Side-chain replacements in a minibinder against a Polyangium STAS/SEC14 protein

The target was a STAS/SEC14 domain-containing protein from Polyangium, possibly represented here by a single domain. The site was a largely helical surface with nonpolar side chains flanked by lysines and arginines. All structures and binding outcomes below were computed, and none was measured.

Target sequence: MQHDTPHIVAIGPAHRLTFEPPDLVVLSWNGEVEPEHMRAFYDVLADVSGGRQLLVLLDMTRTIEPGSKTRKMAVEDPRTQLMGALALVNASFRMRVIVTMMDKAVSIFRGQTRRTTCFDDERAAREWLATQRPHLSRIDLASAS

Starting binder, 63 residues: MDYYDALLKAMREVKEEADEEMLEIQKKIFEYILEDDDPTEEQRRRMRRLIKRLAEKIERARR

Backbone model:
Amino acid sequence: MQHDTPHIVAIGPAHRLTFEPPDLVVLSWNGEVEPEHMRAFYDVLADVSGGRQLLVLLDMTRTIEPGSKTRKMAVEDPRTQLMGALALVNASFRMRVIVTMMDKAVSIFRGQTRRTTCFDDERAAREWLATQRPHLSRIDLASAS
Amino acid sequence: MDYYDALLKAMREVKEEADEEMLEIQKKIFEYILEDDDPTEEQRRRMRRLIKRLAEKIERARR
């Protein structure tokens, strides 16, 4: 159901997602991100999106770099297109390389380049994401293959 | 096309416009894959060739 109410979703034992209507998802990846955690994240995106792209803020303060299995799944799942703009807060240099790797692969699989930007500060990330809102579009996942 | 083939394709198509920082990141992408991941032997050869080309471009960009 499309949601007007902020709510919190647990992903695995450590990760936390907050949905802030109408279109903002704030996610803390705390520790290692396994493929099933990424699938659960995508499930939440699909549930709250109503077929539109979302603004996504990733708090990476405590993130351990995802392994190849998680990276491949994250890129190959068509629901990755629901992330219209992605802000990374406190990402290490290695995480910035990994996210660039993933964005490049997504551009080939989906023909779409999304905006991804890194910040030291959640407030700055939120302000930047707000500027990206006019660029969000509809995504028809039923036809993605 | 798998994930590694997609990466190899993406880097070939956009490398002309990259500044030095982006070239370093692109080189690191393949270095990390060769270090941590299991691409096929053919994919590894292609990645090593790209790393060499990127290293040469980085050296030229410093001029």

Initially, the binder's first helix lay against target Lys72, Val75 and the stretch from Met101 to Phe109. Its second helix covered target Phe93, Val97, Thr100 and Met101, while binder Asp36 and Asp37 formed salt bridges with target Arg94 and Arg71, respectively. Every replacement was made in the binder, on the current lead, which at first was this starting design.

1. Carrying Met11Lys, Val14Lys and Asp37Gly, the binder was predicted to interact far more weakly than the current lead. It had no reliable placement on the target. Met11 had rested against target Lys104, Val14 had grazed it, and Asp37 had paired with target Arg71. Charge repulsion near Lys104 and loss of the salt bridge were both plausible causes, but could not be separated.

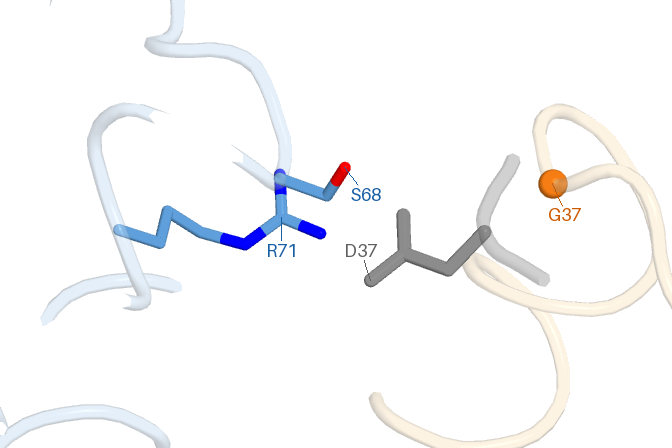
Asp37Gly near target Ser68 and Arg71, overlaid on the earlier pose, with the old side chain gray, the new residue orange and target residues blue. In every panel, a dashed line is a polar contact in that particular model; the text counts only contacts that most of the models share.

2. Against the current lead, Leu7Glu, Ala10Glu and Glu13Asn were predicted to leave a much poorer binder. In the first helix, Leu7 had contacted target Met101, Ala10 had sat against Lys104 and Ile108, and Glu13 had brushed Ile108. The variant's position was uncertain. Burying carboxylates against nonpolar groups is costly, which may have outweighed any attraction to Lys104.

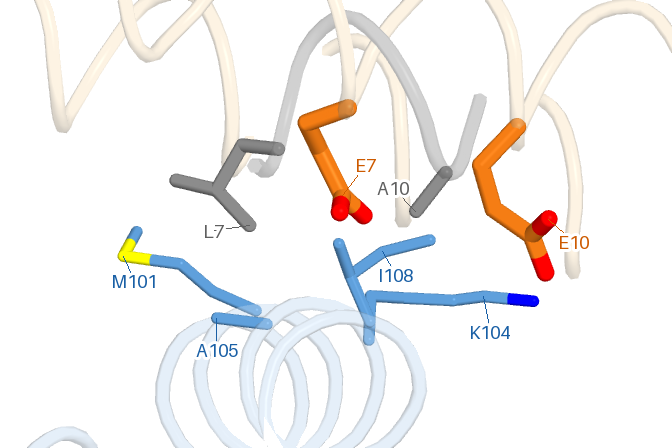
Leu7Glu and Ala10Glu, overlaid on the earlier pose, with target Met101, Lys104, Ala105 and Ile108.

3. In terms of predicted binding, Asp37Arg was a large step backward from the current lead. This loop replacement put a positive charge where aspartate had paired with target Arg71, and no dependable pose remained. The result suggested that this basic edge of the site suited an acidic partner.

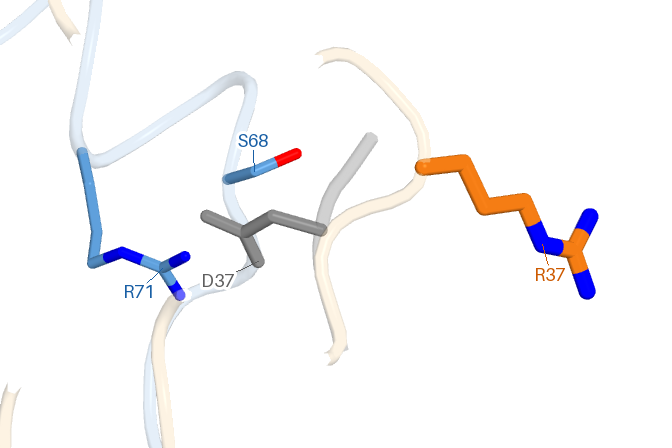
Asp37Arg, overlaid on the earlier pose, beside target Ser68 and Arg71.

4. With Ile29Val, the modelled interaction was much weaker than that of the current lead. Isoleucine in the second helix had reached target Thr100 and Met101, whereas valine, one carbon smaller, kept only Met101. Looser packing in this particular arrangement may have contributed, though the contact change was small for so large a decline.

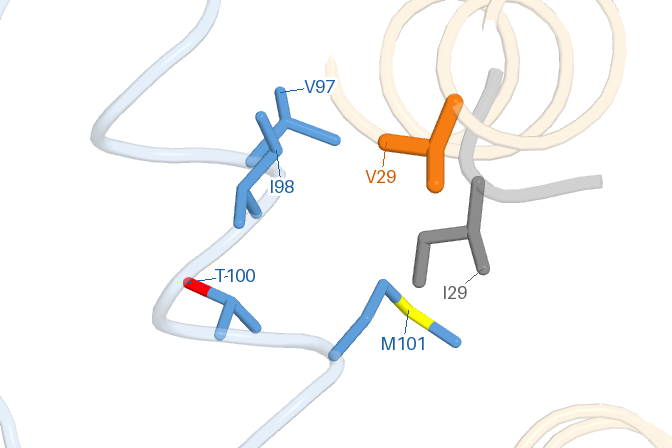
Ile29Val with target Val97, Ile98, Thr100 and Met101.

5. Together, Tyr3Val, Lys9Arg and Ile25Val were predicted to make a far poorer binder than the current lead. Tyr3 had spanned target Lys72, Val75, Met101 and Ala105. Lys9 had lain against Ile108, and Ile25 against Phe93, Val97 and Thr100. The variant could not be placed with confidence. Losing the broad aromatic ring was a plausible cause, although it was not tested alone.

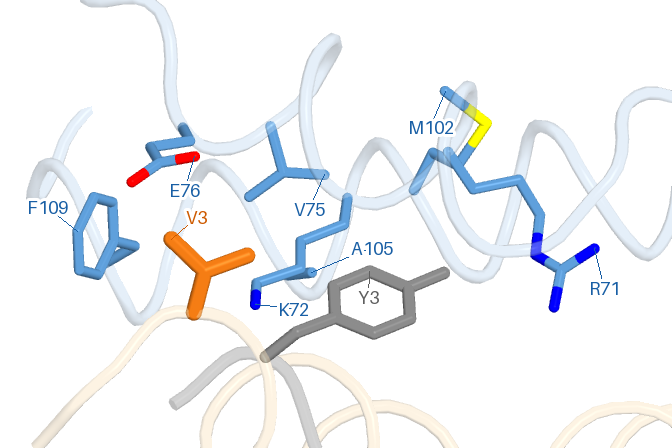
Tyr3Val among target Arg71, Lys72, Val75, Glu76, Ala105 and Phe109.

6. For predicted binding, Asp36Glu was a major setback relative to the current lead. Aspartate in the second helix had formed a salt bridge with target Arg94, but glutamate held no consistent contact with the target. Since the charge was unchanged, the extra methylene probably left the carboxylate poorly positioned.

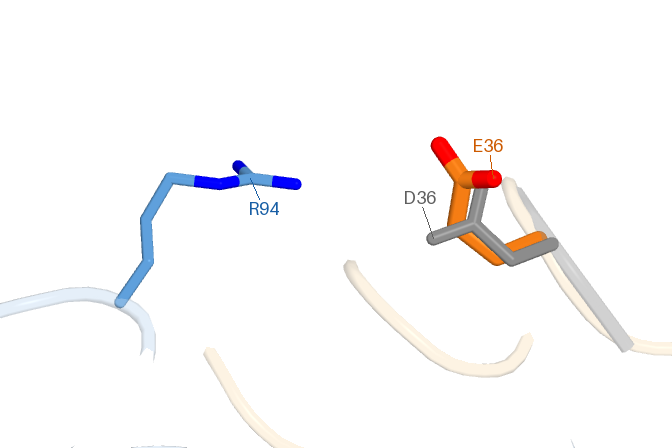
Asp36Glu and target Arg94.

7. Carrying Leu7Phe and Met11Glu, the binder formed a far weaker computed interaction than the current lead. Leu7 had packed against target Met101 and Met11 against Lys104, and the variant had no trustworthy pose. The rigid ring may have fitted badly, or glutamate may have been a poor substitute for methionine's nonpolar surface, despite the nearby positive charge.

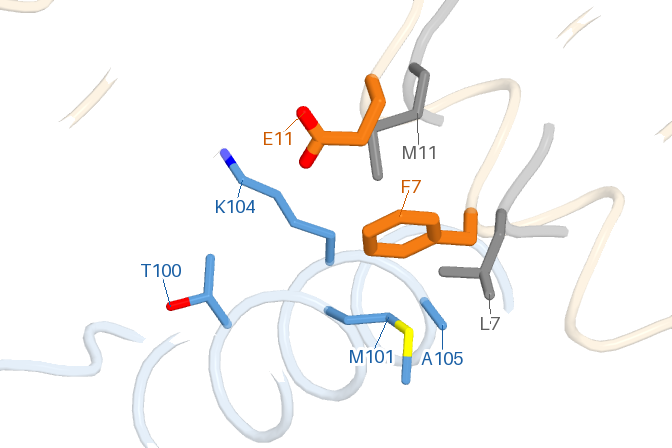
Leu7Phe and Met11Glu facing target Thr100, Met101, Lys104 and Ala105.

8. Compared with the current lead, Ala10Gly, Tyr32Met and Asp37Glu were expected to yield a much poorer binder. Ala10 had contacted target Lys104 and Ile108, Tyr32 had covered Arg94 and Val97, and Asp37 had paired with Arg71. No convincing placement emerged. A methyl group and a ring were removed while an acid was lengthened, so no single cause could be assigned.

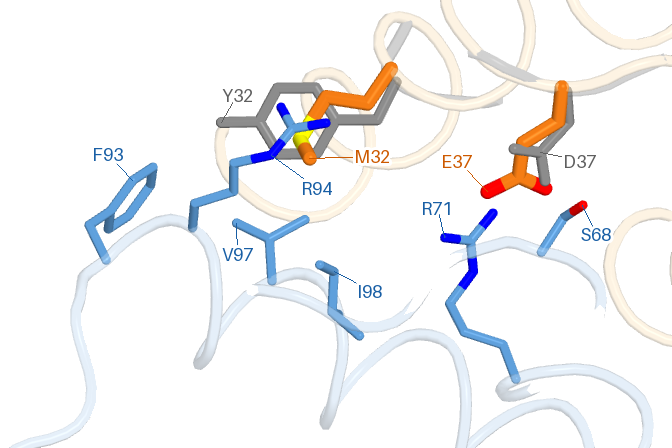
Asp37Glu and Tyr32Met, overlaid on the earlier pose, with target Ser68, Arg71, Arg94 and Val97.

9. In predicted binding, Ala6Val fell far behind the current lead. Alanine in the first helix had nestled against target Ala105, Ile108 and Phe109, and with valine the pose became uncertain. The branched side chain probably crowded a close approach between helices, and valine also favors helix formation less than alanine does.

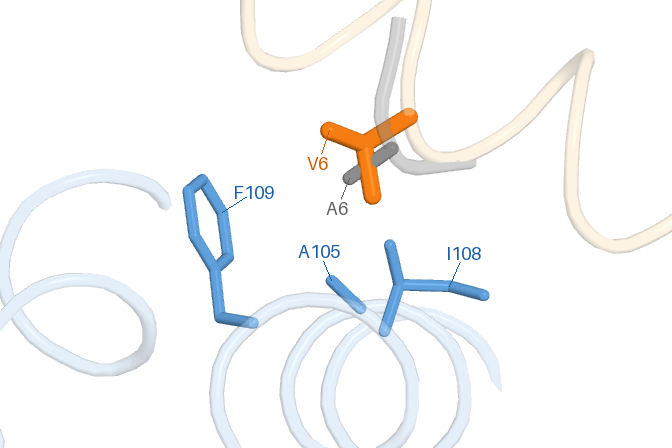
Ala6Val against target Ala105, Ile108 and Phe109.

10. With Ala10Gly alone, the predicted interaction was far weaker than that of the current lead. The methyl group that had met target Lys104 and Ile108 was gone, and the binder had no reliable position. Lost packing and a more flexible helix were likely reasons. This replacement could by itself have accounted for the result of variant 8.

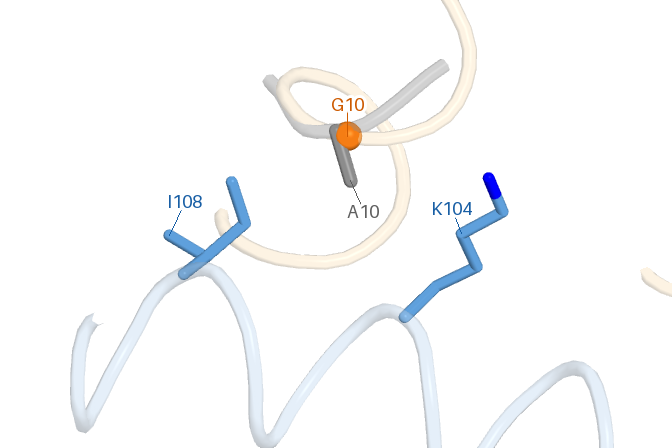
Ala10Gly beside target Lys104 and Ile108.

11. Against the current lead, Val14Ile was predicted to leave a better binder. Valine in the loop after the first helix had grazed target Lys104, whereas isoleucine lightly touched Met101. Elsewhere, binder Glu13 gained packing and a salt bridge with Lys104, and binder Asp36 gained a backbone hydrogen bond to target Lys69. The benefit seemed to come from a reseating of the binder more than from isoleucine's own faint contact. This variant became the current lead.

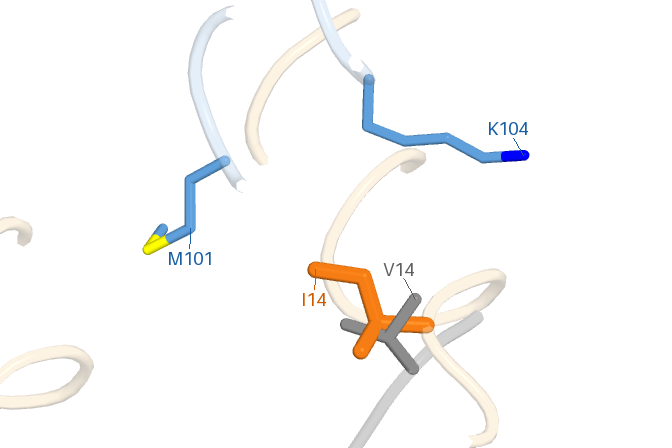
Val14Ile with target Met101 and Lys104, the old binder overlaid on the new pose.

12. In terms of predicted binding, Met11Gln, Ile25Val and Ile29Val were an improvement over the current lead. Met11 had by now moved against target Met101, and glutamine kept that contact. Val25 retained target Phe93, Arg94 and Val97 and added Ile98, while Val29 gave up Ile98 but kept Met101. Binder Ala10 gained target Ala105 as Ala6 lost it, and Ile14 settled more firmly on Met101.

Smaller side chains may have let the helices sit closer, though no replacement could be credited individually. Ile29Val had been costly alone in variant 4, so its effect apparently depended on the pose and the accompanying residues. All three were carried forward.

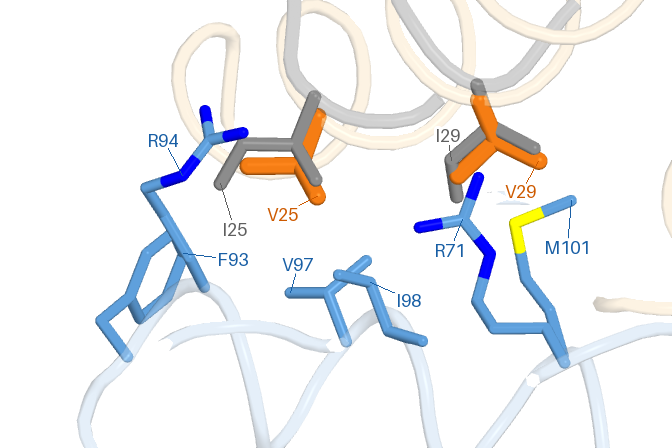
Ile25Val and Ile29Val with target Phe93, Arg94, Val97, Ile98 and Met101.

13. Carrying Ile14Lys and Gln26Leu, the binder was expected to interact much more weakly than the current lead. Both original residues had packed against target Met101, and the variant's placement was unreliable. Lysine brought a charge to a nonpolar contact, while leucine changed the shape of position 26 and removed its amide. Lys14 had also appeared in variant 1, but was never isolated.

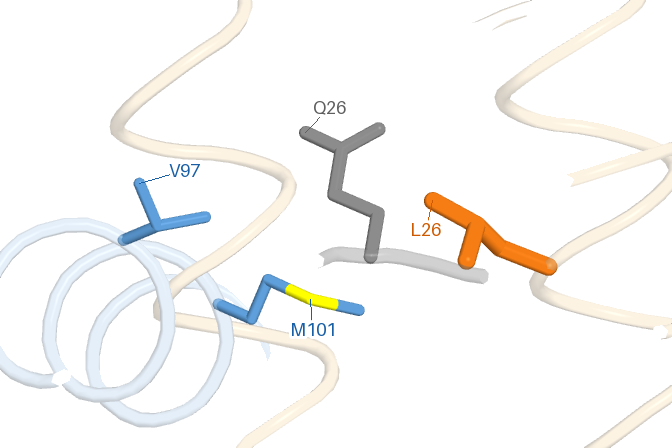
Gln26Leu, overlaid on the earlier pose, near target Val97 and Met101.

14. Relative to the current lead, Asp37Glu was predicted to give a far poorer binder. Asp37 now made a hydrogen bond to target Ser68, and glutamate preserved it while adding packing against the same residue. These contacts did not explain the decline. With glycine and arginine also faring badly earlier, the loop appeared to need aspartate's short geometry as well as its charge.

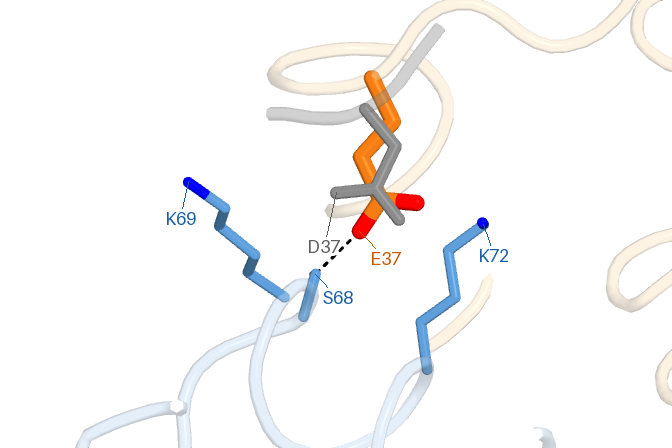
Asp37Glu near target Ser68, Lys69 and Lys72.

15. For modelled binding, Asp19Ser and Phe30Trp were a large step backward from the current lead. Serine lost the loop's faint contact with target Phe93, while tryptophan lay against Met101 as phenylalanine had. The first helix rearranged: binder Tyr3 exchanged target Glu76 for packing and a hydrogen bond with Arg71, Tyr4 lost Lys72, and Ala6 moved from Ile108 to Ala105. The larger ring may have displaced that helix, although a role for serine could not be excluded.

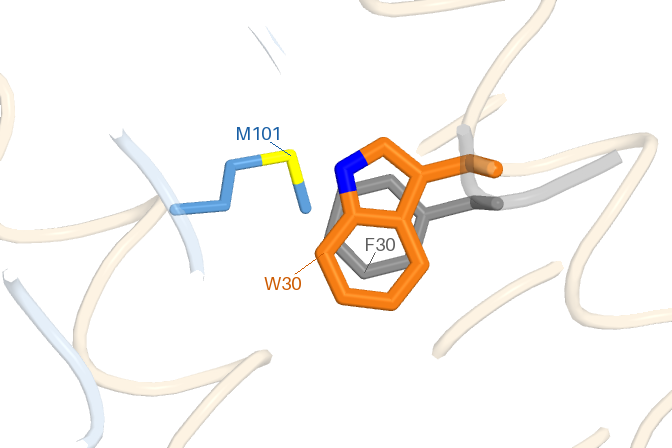
Phe30Trp and target Met101, the old binder overlaid on the new pose.

16. With Ala10Tyr, Glu21Phe and Tyr32Phe, the computed interaction was far weaker than that of the current lead. Ala10 had fitted against target Lys104 and Ala105, Glu21 had lain on Phe93, and Tyr32 had only skimmed Glu65, Ser68, Arg71 and Arg94. No pose was well supported. Crowding by tyrosine at position 10 was a reasonable suspicion, unconfirmed because the replacements came together.

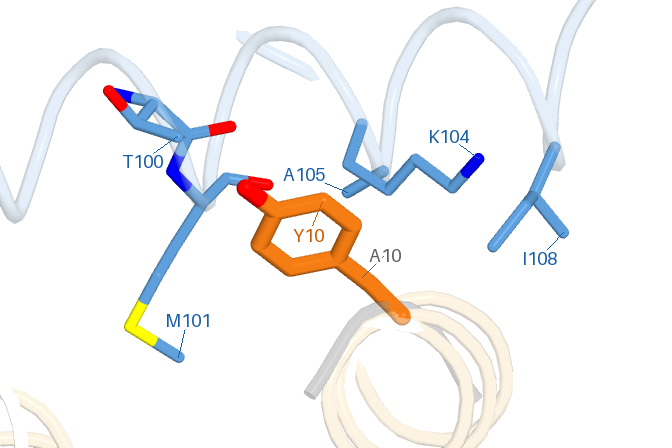
Ala10Tyr, overlaid on the earlier pose, with target Thr100, Met101, Lys104, Ala105 and Ile108.

17. Against the current lead, Lys28Glu and Tyr32Leu were predicted to produce a better binder. In the second helix, Lys28 had made only marginal contact with the like-charged target Arg94, whereas glutamate formed a salt bridge with it. Leucine traded tyrosine's scattered, glancing contacts for packing on target Ser68. Charge complementarity and a neater fit could both have helped, and both replacements were kept.

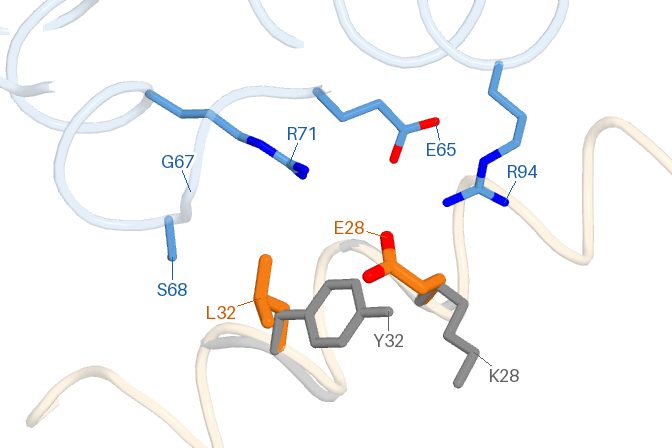
Tyr32Leu and Lys28Glu with target Glu65, Gly67, Ser68, Arg71 and Arg94.

Variant 17 was the best design overall, combining Met11Gln, Val14Ile, Ile25Val, Lys28Glu, Ile29Val and Tyr32Leu. It was predicted to bind far better than the starting design, with a confidently modelled interface.

Final binder: MDYYDALLKAQREIKEEADEEMLEVQKEVFELILEDDDPTEEQRRRMRRLIKRLAEKIERARR

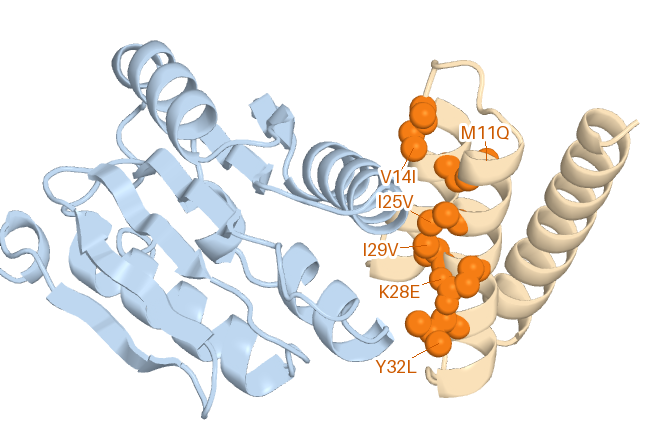
The final complex, with the target pale blue, the binder pale orange and the side chains that differ from the start as orange spheres.

For this target, the predictions favored a close-fitting, uncharged core around Met101, supplied by binder Leu7, Gln11, Ile14, Gln26, Val29 and Phe30. Beside it, Val25 covered target Arg94, Val97 and Ile98, with binder Met22 on Val97 and Glu21 on Phe93. Along the first helix they favored alanine at positions 6 and 10, facing target Lys104, Ala105 and Ile108, and retained Tyr3 and Tyr4 against the Lys72 region.

Around that core, the predictions favored acids placed to meet the target's basic residues: binder Glu13 with Lys104, Glu28 with Arg94, and Asp37 with Lys69 and the neighboring Ser68. Binder Asp36 added a backbone hydrogen bond to Lys69, and Leu32 rested on Ser68.

They disfavored valine at binder position 6, glycine at 10, lengthening either Asp36 or Asp37, and reversing the charge at 37. Less certainly, because these came in combinations, they disfavored charges at 7, 10, 11 or 14, larger aromatic side chains at 7, 10 or 30, and removal of the Tyr3 ring. Valine at 29 was favored only alongside other changes, so core side chains were best judged together with their neighbors.